# Reading the interface between a minibinder and SarZ

The starting design is a 92-residue, four-helix minibinder that lies across helices and loops of its target, the HTH-type transcriptional regulator SarZ from a Marinimicrobia bacterium. All structures and binding outcomes here are computed, and none has been measured.

Target sequence: MNIPELLTDLTTHYNALIRYYASRLSLTAPQAFHLLAVSTDGISMSGLAHKLGLDNSTLTRNIQKLDKLGLVLRKRDDYDKRVFRVHLTKKGRVIVEQFENLLLDLNHSMLKHIDLDDQENIPEMLEKLVWAMDCIREK

Starting binder sequence: MREIFEELARQAHRAMNDRGFPNFVIKDFSRAVDEFAESGRADDPEAFMRAVREFFDAKLAKIGDASREARRREFEFAYRKVEERYEELLRQ

Predicted complex (target, then binder):
């Protein structure tokens, strides 16, 4: 059972595809992942750092670059002024929507290579793996 | 009543994101909110609160036993935030 070897291959292939699609929007793959992690109502800097597995200084530099591109902004939380939240700008929301549409195309393309019976099980198994890794990271 | 529904959904997204919930959970929740609204129930915030609880319980059920209790605390925190917001809106 070589789940780590399979995950290495999976992430290598997925990153290559993400880099290709992100480049069509003038984004790096890390920039695309940062933008995908920001919700419609924004996300705290600490929540975003956790989602991305980054320390605060690295996240701050990455967000500053995205801010210069006009894709995100930081502002203080309405309920707790000690907290900064990252929000998508209008331009950022358009870019994320365009990227999500490219990911839908990728999804359809991948499923063509997979038997119909297996297609029904893949999302559930991926969710279990994501939850397992999320739990490991919380410890 | 639609305004209450939208505010409760917004609070749920905020709470889950700030606690670092996996993105697929957030996206699944967004789709569930859209489906709830399309079913014509957006003017029934009590039904929405039940739907949020059901969504969280369904996600918890897929987590392995060893990790489920720790994750339950995070889901309960998020649900409590939505509940507190609902109580605030009822007082207005």
């Amino acid at each position: 059972m070589n789940i780590p070897e399979l995950l290495t291959d999976l992430t290598t292939h997925y990153n290559a595809l993400i880099r290709y699609y992100a480049s069509r929007l003038s984004l790096t793959a890390p920039q695309a992942f940062h933008l995908l992690a920001v919700s419609t109502d924004g996300i705290s800097m600490s929540g975003l750092a956790h989602k991305l597995g980054l320390d605060n200084s690295t996240l701050t530099r990455n967000i500053q670059k995205l801010d210069k591109l006009g894709l995100v902004l930081r502002k203080r939380d309405d309920y707790d002024k000690r907290v900064f939240r990252v929000h998508l700008t209008k331009k950022g929301r358009v870019i994320v929507e365009q990227f999500e549409n490219l990911l839908l195309d990728l999804n359809h393309s991948m499923l063509k290579h997979i038997d119909l019976d297996d297609q029904e099980n893949i999302p559930e198994m991926l969710e279990k793996l994501v939850w397992a890794m999320d739990c490991i990271r919380e410890k | 009543m639609r305004e209450i529904f939208e505010e409760l959904a917004r609070q749920a997204h905020r709470a889950m994101n700030d606690r670092g919930f996996p993105n697929f959970v957030i996206k699944d929740f967004s789709r569930a909110v859209d489906e709830f609204a399309e079913s014509g129930r957006a003017d029934d915030p009590e039904a929405f609160m039940r739907a949020v609880r059901e969504f969280f319980d369904a996600k918890l059920a897929k987590i392995g036993d060893a990790s489920r209790e720790a994750r339950r605390r995070e889901f309960e925190f998020a649900y409590r935030k939505v509940e507190e917001r609902y109580e605030e809106l009822l007082r207005q």

Residues belong to the binder unless marked as the target's. Helix 1 makes mostly polar contacts: R14 pairs with target D77, D18 pairs with target R85, and N17 hydrogen-bonds to target S39 and K51. P22, F24, V25, I63, R71 and F75 gather around target W131. K27 pairs with target E100, while K59 and K62 pair with target E127.

Each design is made from, and compared with, the template, meaning the best design so far.

## Helix 1 and the tryptophan patch

Design 1 combines N17D, I26L and K62Y. N17 bonds to target S39 and K51, I26 grazes target K51, and K62 pairs with target E127. Do these edits make the association less stable?

Prediction: Yes, association is expected to become less stable. No reliable bound arrangement emerges, so there are no new contacts to read, and no single edit can be blamed.

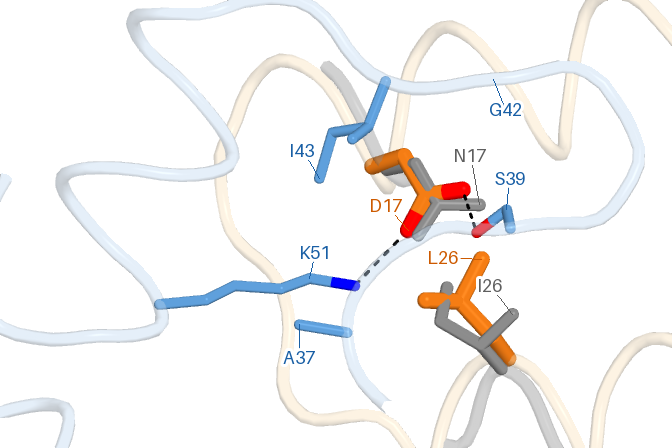
N17D and I26L near target S39, I43 and K51, with old side chains gray, new ones orange and target residues blue. These views use one predicted model apiece and draw its polar contacts as dashes; the discussion ignores those that don't recur across predictions.

Design 2 makes A70V in helix 4, where alanine has no lasting target contact. Would this make a poorer binder?

Prediction: No, predicted binding is about as good as before. Valine also makes no lasting contact, which probably explains why it matters so little.

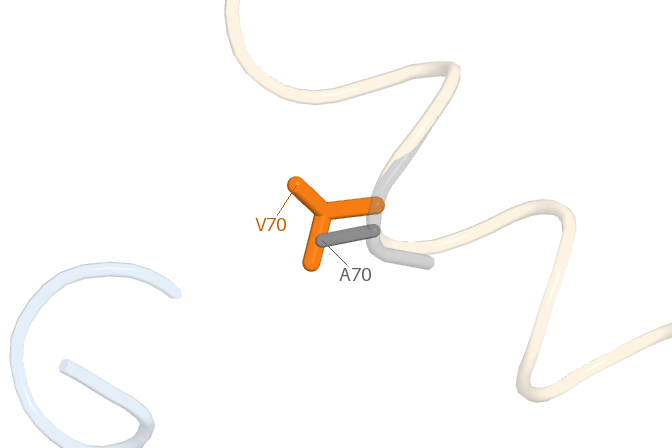
A70V, with no target residue close enough to show.

Design 3 combines P22S, F24A and R71M. All three original residues touch target W131, and R71 also forms salt bridges with target D134 and E138. What's the binding verdict?

Prediction: Unfavorable, with weaker predicted binding and no dependable placement on the target. Altering three neighbors of the tryptophan may dismantle the patch, though their separate effects are unknown.

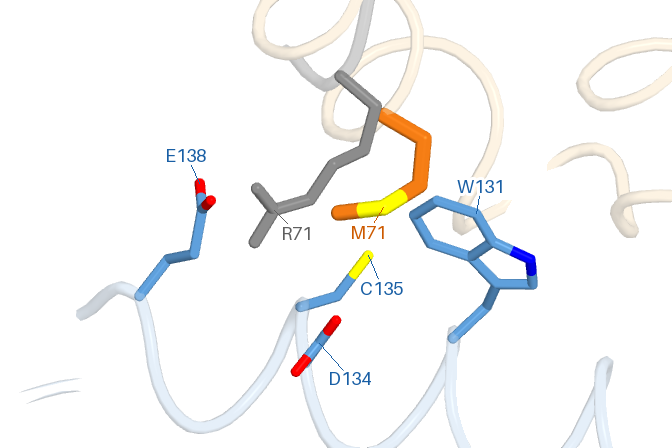
R71M beside target W131, D134, C135 and E138.

Design 4 carries N17A, K59M and I63A. N17 bonds to target S39 and K51, K59 pairs with target E127, and loop residue I63 rests on target W131. Is the association less stable?

Prediction: No, computed stability is about the same. A17 keeps contact with target I43, M59 grazes target W131, and A63 loses contact. The lost interactions may be dispensable, or offset by new ones elsewhere with target Y79 and K51.

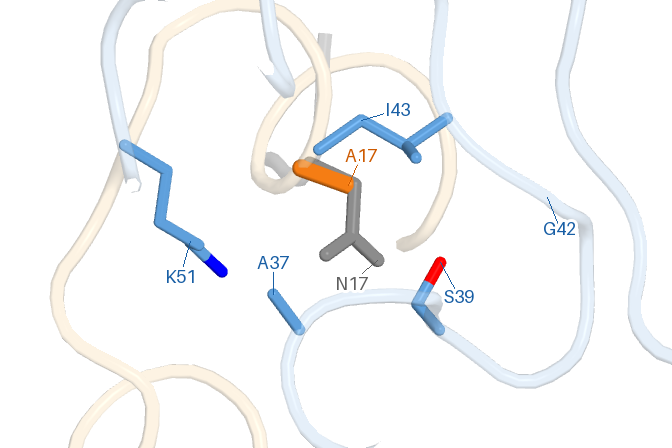
N17A near target S39, I43 and K51.

Design 5 combines R10E, N17Y and G20T. R10 touches target D41, N17 bonds to target S39 and K51, and loop residue G20 skims target G47 and H50. Would the binder become poorer?

Prediction: Yes, it is predicted to be poorer. T20 settles against target G47 and H50, but E10 puts negative charge beside target D41, and Y17 touches target S39 without the former hydrogen bonds. Repulsion and lost bonds may both contribute.

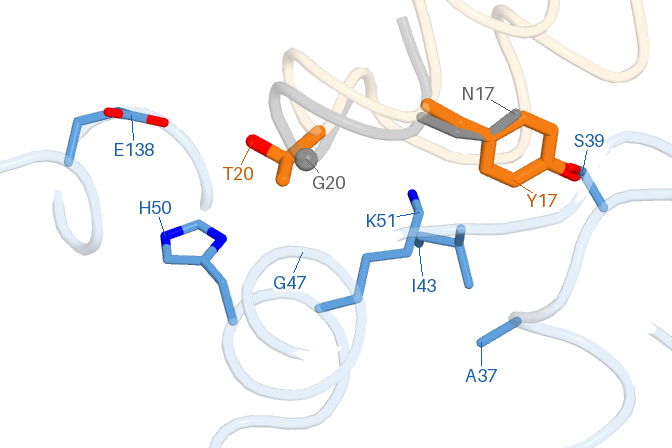
N17Y and G20T near target S39, G47, H50 and K51.

Design 6 makes I63L, in the loop that leans on target W131. What's the binding verdict?

Prediction: Indifferent, with no real change in modelled binding. Leucine meets the same ring, suggesting that either hydrophobic shape serves.

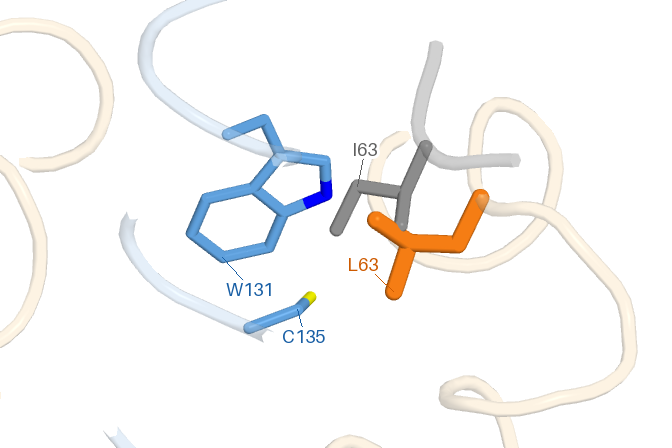
I63L beside target W131 and C135.

## Helices 2 and 3 and the target's glutamates

Design 7 combines N23Y, K62R and I63V. N23 brushes target L36 and K51, K62 pairs with target E127, and I63 touches target W131. Does the association become less stable?

Prediction: No, it is predicted to become more stable, and this design becomes the template. Y23 lies against target L36 and hydrogen-bonds to target E100. R62 keeps the salt bridge and adds packing against target E124 and E127, while V63 still meets target W131. The longer reach at 23 and 62 may help, but no edit is tested alone.

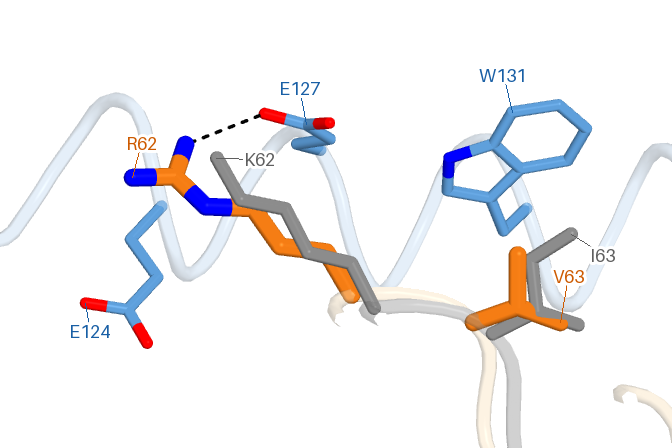
K62R and I63V near target E124, E127 and W131.

Design 8 makes D34R at a helix 2 position with no lasting target contact. Would reversing this charge give a poorer binder?

Prediction: No, it is expected to bind about as well. R34 finds no partner either, so its charge is probably too remote to matter.

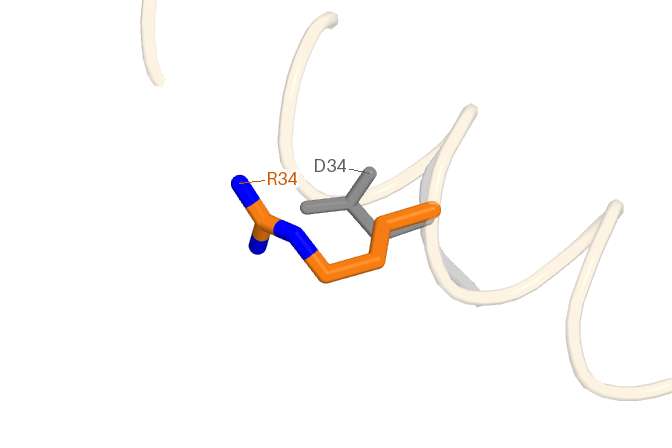
D34R, with no target residue within drawing range.

Design 9 combines V25I, R62H and R85Q. V25 touches target W131, R62 engages target E124 and E127, and the binder's R85, in helix 4, has no regular partner. What's the binding verdict?

Prediction: Unfavorable, with weaker computed binding. I25 keeps its contact and Q85 makes none. H62 touches target E124 but loses the salt bridge, and R14 loses one with target D41. A shorter, mostly neutral histidine is a plausible cause, though not an isolated one.

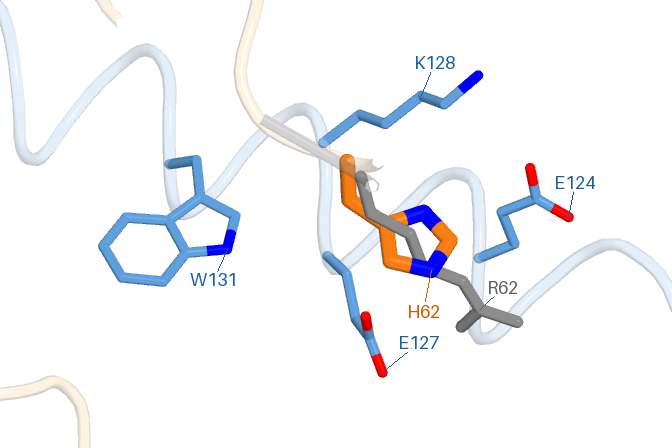
R62H near target E124, E127, K128 and W131.

## Along the target's tryptophan-bearing helix

Design 10 makes R71A in helix 4. The arginine touches target W131 and C135, bonds to the backbone of target D134, and forms salt bridges with target D134 and E138. Does this edit make the association less stable?

Prediction: No, the modelled association becomes more stable, and R71A joins the template. A71 touches only target W131. Some contacts elsewhere lapse, but R10 gains a salt bridge with target D78, N17 a bond to the backbone of target G42, and R62 a backbone hydrogen bond with target K128. Removing bulk may let the whole binder seat better.

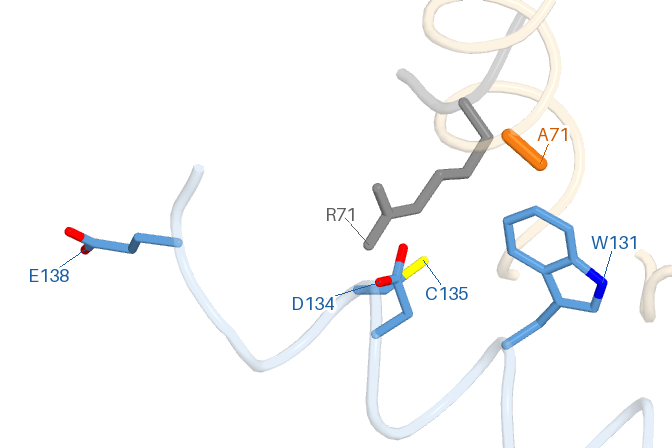
R71A beside target W131, D134, C135 and E138.

Design 11 makes A70V in this template, where A70 now grazes target C135. Would the binder become poorer?

Prediction: No, its computed binding is about as good. Valine sits more fully against target C135, but this peripheral contact appears to add little.

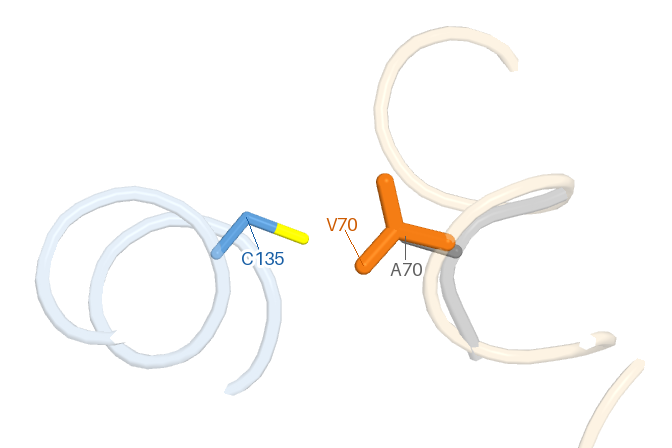
A70V beside target C135.

Design 12 combines V63T, A71K and E74P. V63 and A71 touch target W131, and E74 just reaches target K139. What's the binding verdict?

Prediction: Unfavorable, as binding is expected to weaken. T63 keeps its contact, K71 touches target W131 and C135 and pairs with target D134, and P74 has no partner. Proline may disturb helix 4, and renewed bulk at 71 may undo the seating.

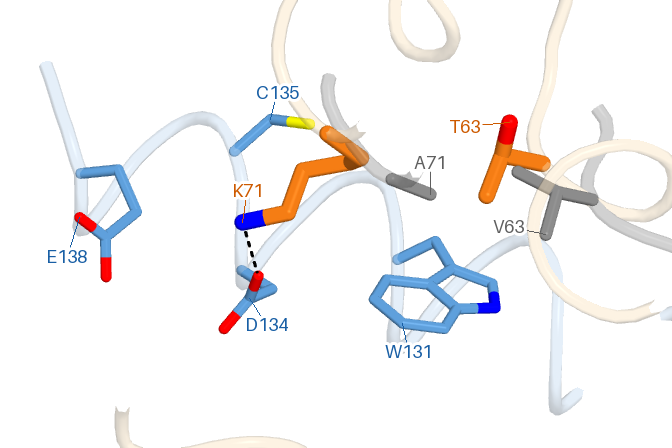
A71K and V63T near target W131, D134, C135 and E138.

Design 13 makes R62E in helix 3, where arginine pairs with target E127 and has a backbone hydrogen bond with target K128. Is the association less stable?

Prediction: Yes, it is predicted to be far less stable. E62 faces the like charge of target E127, as D28 now does, and helix 1 loses its links to target D78 and G42. Repulsion is the likely cause, since designs 2, 4 and 6 lose this position's salt bridge without evident cost.

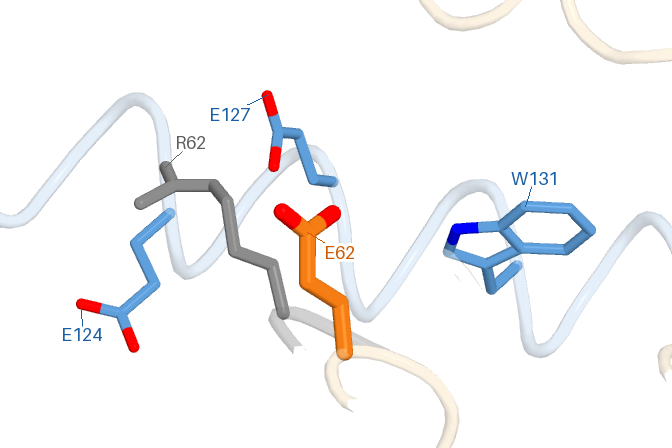
R62E near target E124, E127 and W131.

Design 14 makes A66G near the start of helix 4, where alanine has no lasting target contact. Would this be a poorer binder?

Prediction: No, it is predicted to be a better one, and A66G joins the template. Glycine makes no lasting contact either, so the contacts do not explain the gain.

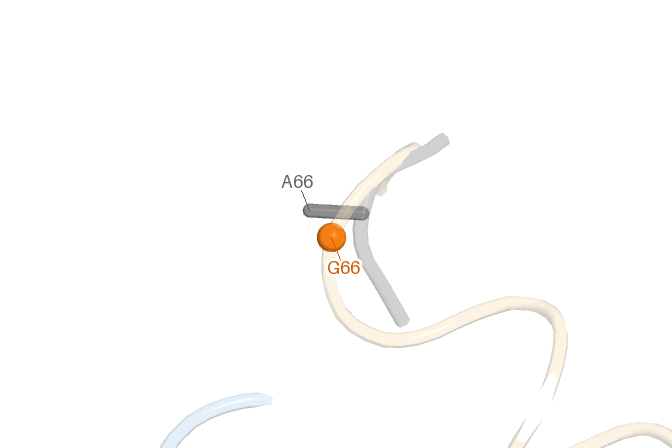
A66G, with no target residue near enough to draw.

## The contact faces of helices 2 and 4

Design 15 makes Y23M in helix 2, where tyrosine touches target L36 and bonds to target E100. What's the binding verdict?

Prediction: Indifferent, with no real change in predicted binding. Methionine lies against target A37 and K51 instead, perhaps making up for the lost contacts.

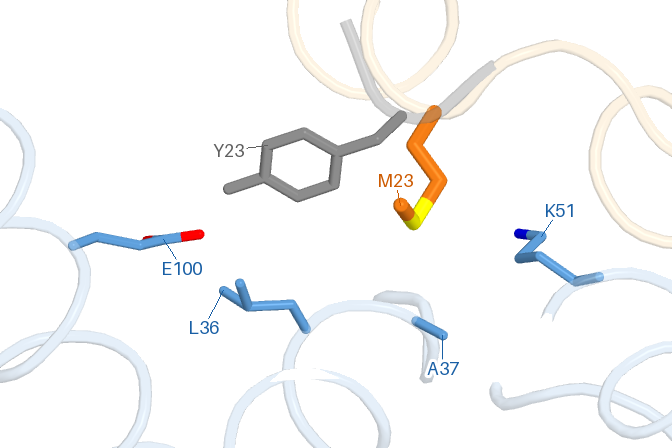
Y23M among target L36, A37, K51 and E100.

Design 16 makes S67D in helix 4, where serine rests against target W131. Does the association become less stable?

Prediction: Yes, computed stability falls. D67 touches target C135 instead, and helix 1 loses its links to target D78 and S44. A carboxylate probably suits this largely nonpolar spot poorly and may shift the binder.

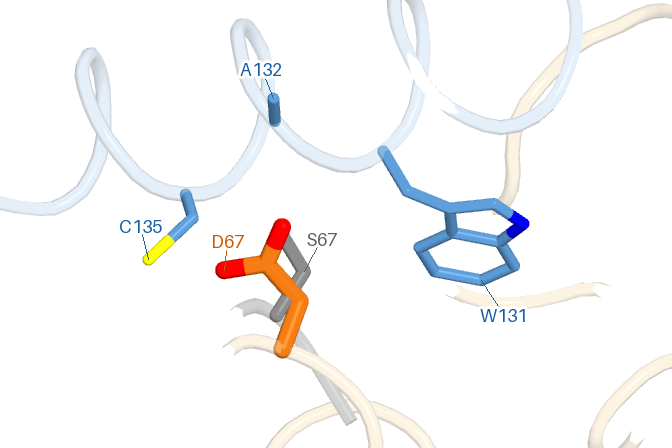
S67D near target W131, A132 and C135.

Design 17 makes Y23F, keeping the ring that touches target L36 and removing the hydroxyl that bonds to target E100. Would the binder become poorer?

Prediction: No, it is modelled to bind about as well. F23 still meets target L36, which suggests that the hydrogen bond contributes little.

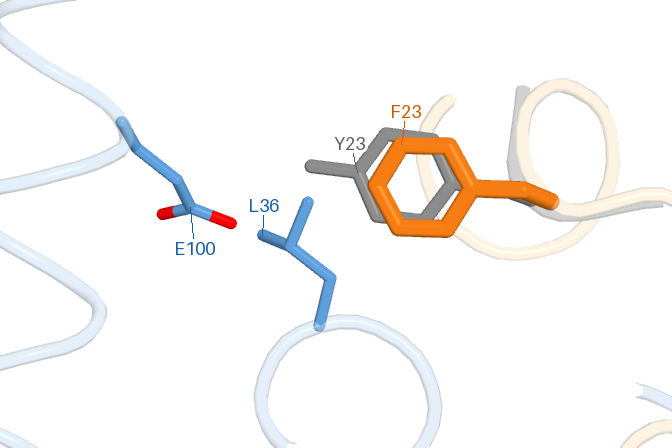
Y23F beside target L36 and E100.

Design 18 combines K27Q, K59R and A71L. K27 pairs with target E100, K59 grazes target E127, and A71 touches target W131. What's the binding verdict?

Prediction: Strongly unfavorable, with much weaker predicted binding. Q27 trades the salt bridge for a hydrogen bond, R59 pairs with target E127, and L71 touches target W131 and C135. Meanwhile R10, R62 and S67 lose contacts with target D78, E124 and W131, respectively. Lost charge at 27 and bulk at 71 are both plausible causes.

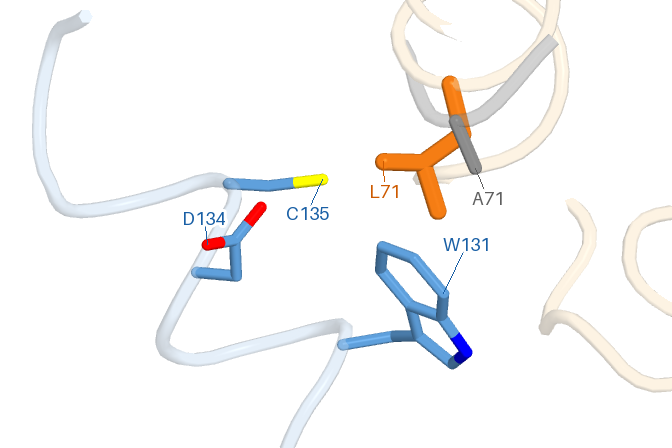
A71L near target W131, D134 and C135.

## The whole interface

The best overall is design 14, which carries N23Y, K62R, I63V, A66G and R71A. It has a confidently modelled interface and is predicted to bind far better than the starting design.

Final binder sequence: MREIFEELARQAHRAMNDRGFPYFVIKDFSRAVDEFAESGRADDPEAFMRAVREFFDAKLARVGDGSREAARREFEFAYRKVEERYEELLRQ

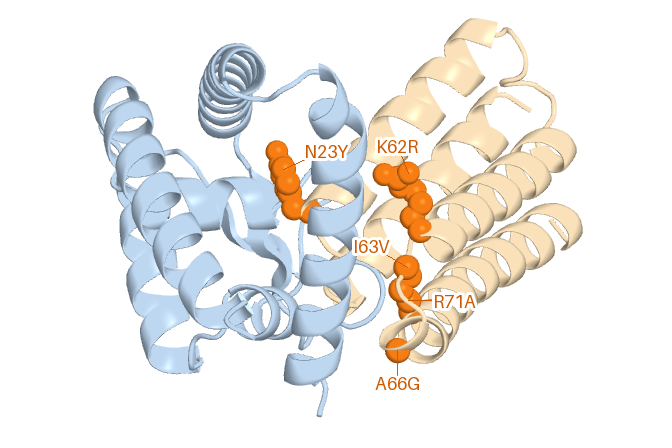
The final complex, with the target pale blue, the binder pale orange and side chains that differ from the start as orange spheres.

The predictions favor an uncharged, mostly nonpolar cradle for target W131, built from P22, V25, V63, S67, A71 and F75, with F24 against target V130 nearby. Position 63 accepts several aliphatic side chains. Position 71 favors alanine over arginine despite the arginine's many contacts, and the other long residues tried there appear only in combinations that fare worse. Glycine is favored at 66, for reasons the contacts do not reveal.

Around this cradle, the predictions favor positive side chains facing the target's acids: R62 at target E127, K27 at target E100, and R10 and R14 at target D41, D78 and D77. Of these, only position 62 is tested alone. N17 and D18 supply polar links to the target's loop, and position 23 is served about equally by tyrosine, phenylalanine or methionine.

The clearest things to avoid are negative charges at 62 and 67. With less certainty, the predictions also disfavor an acid at 10, proline within helix 4, and replacing P22 and F24 together with smaller residues.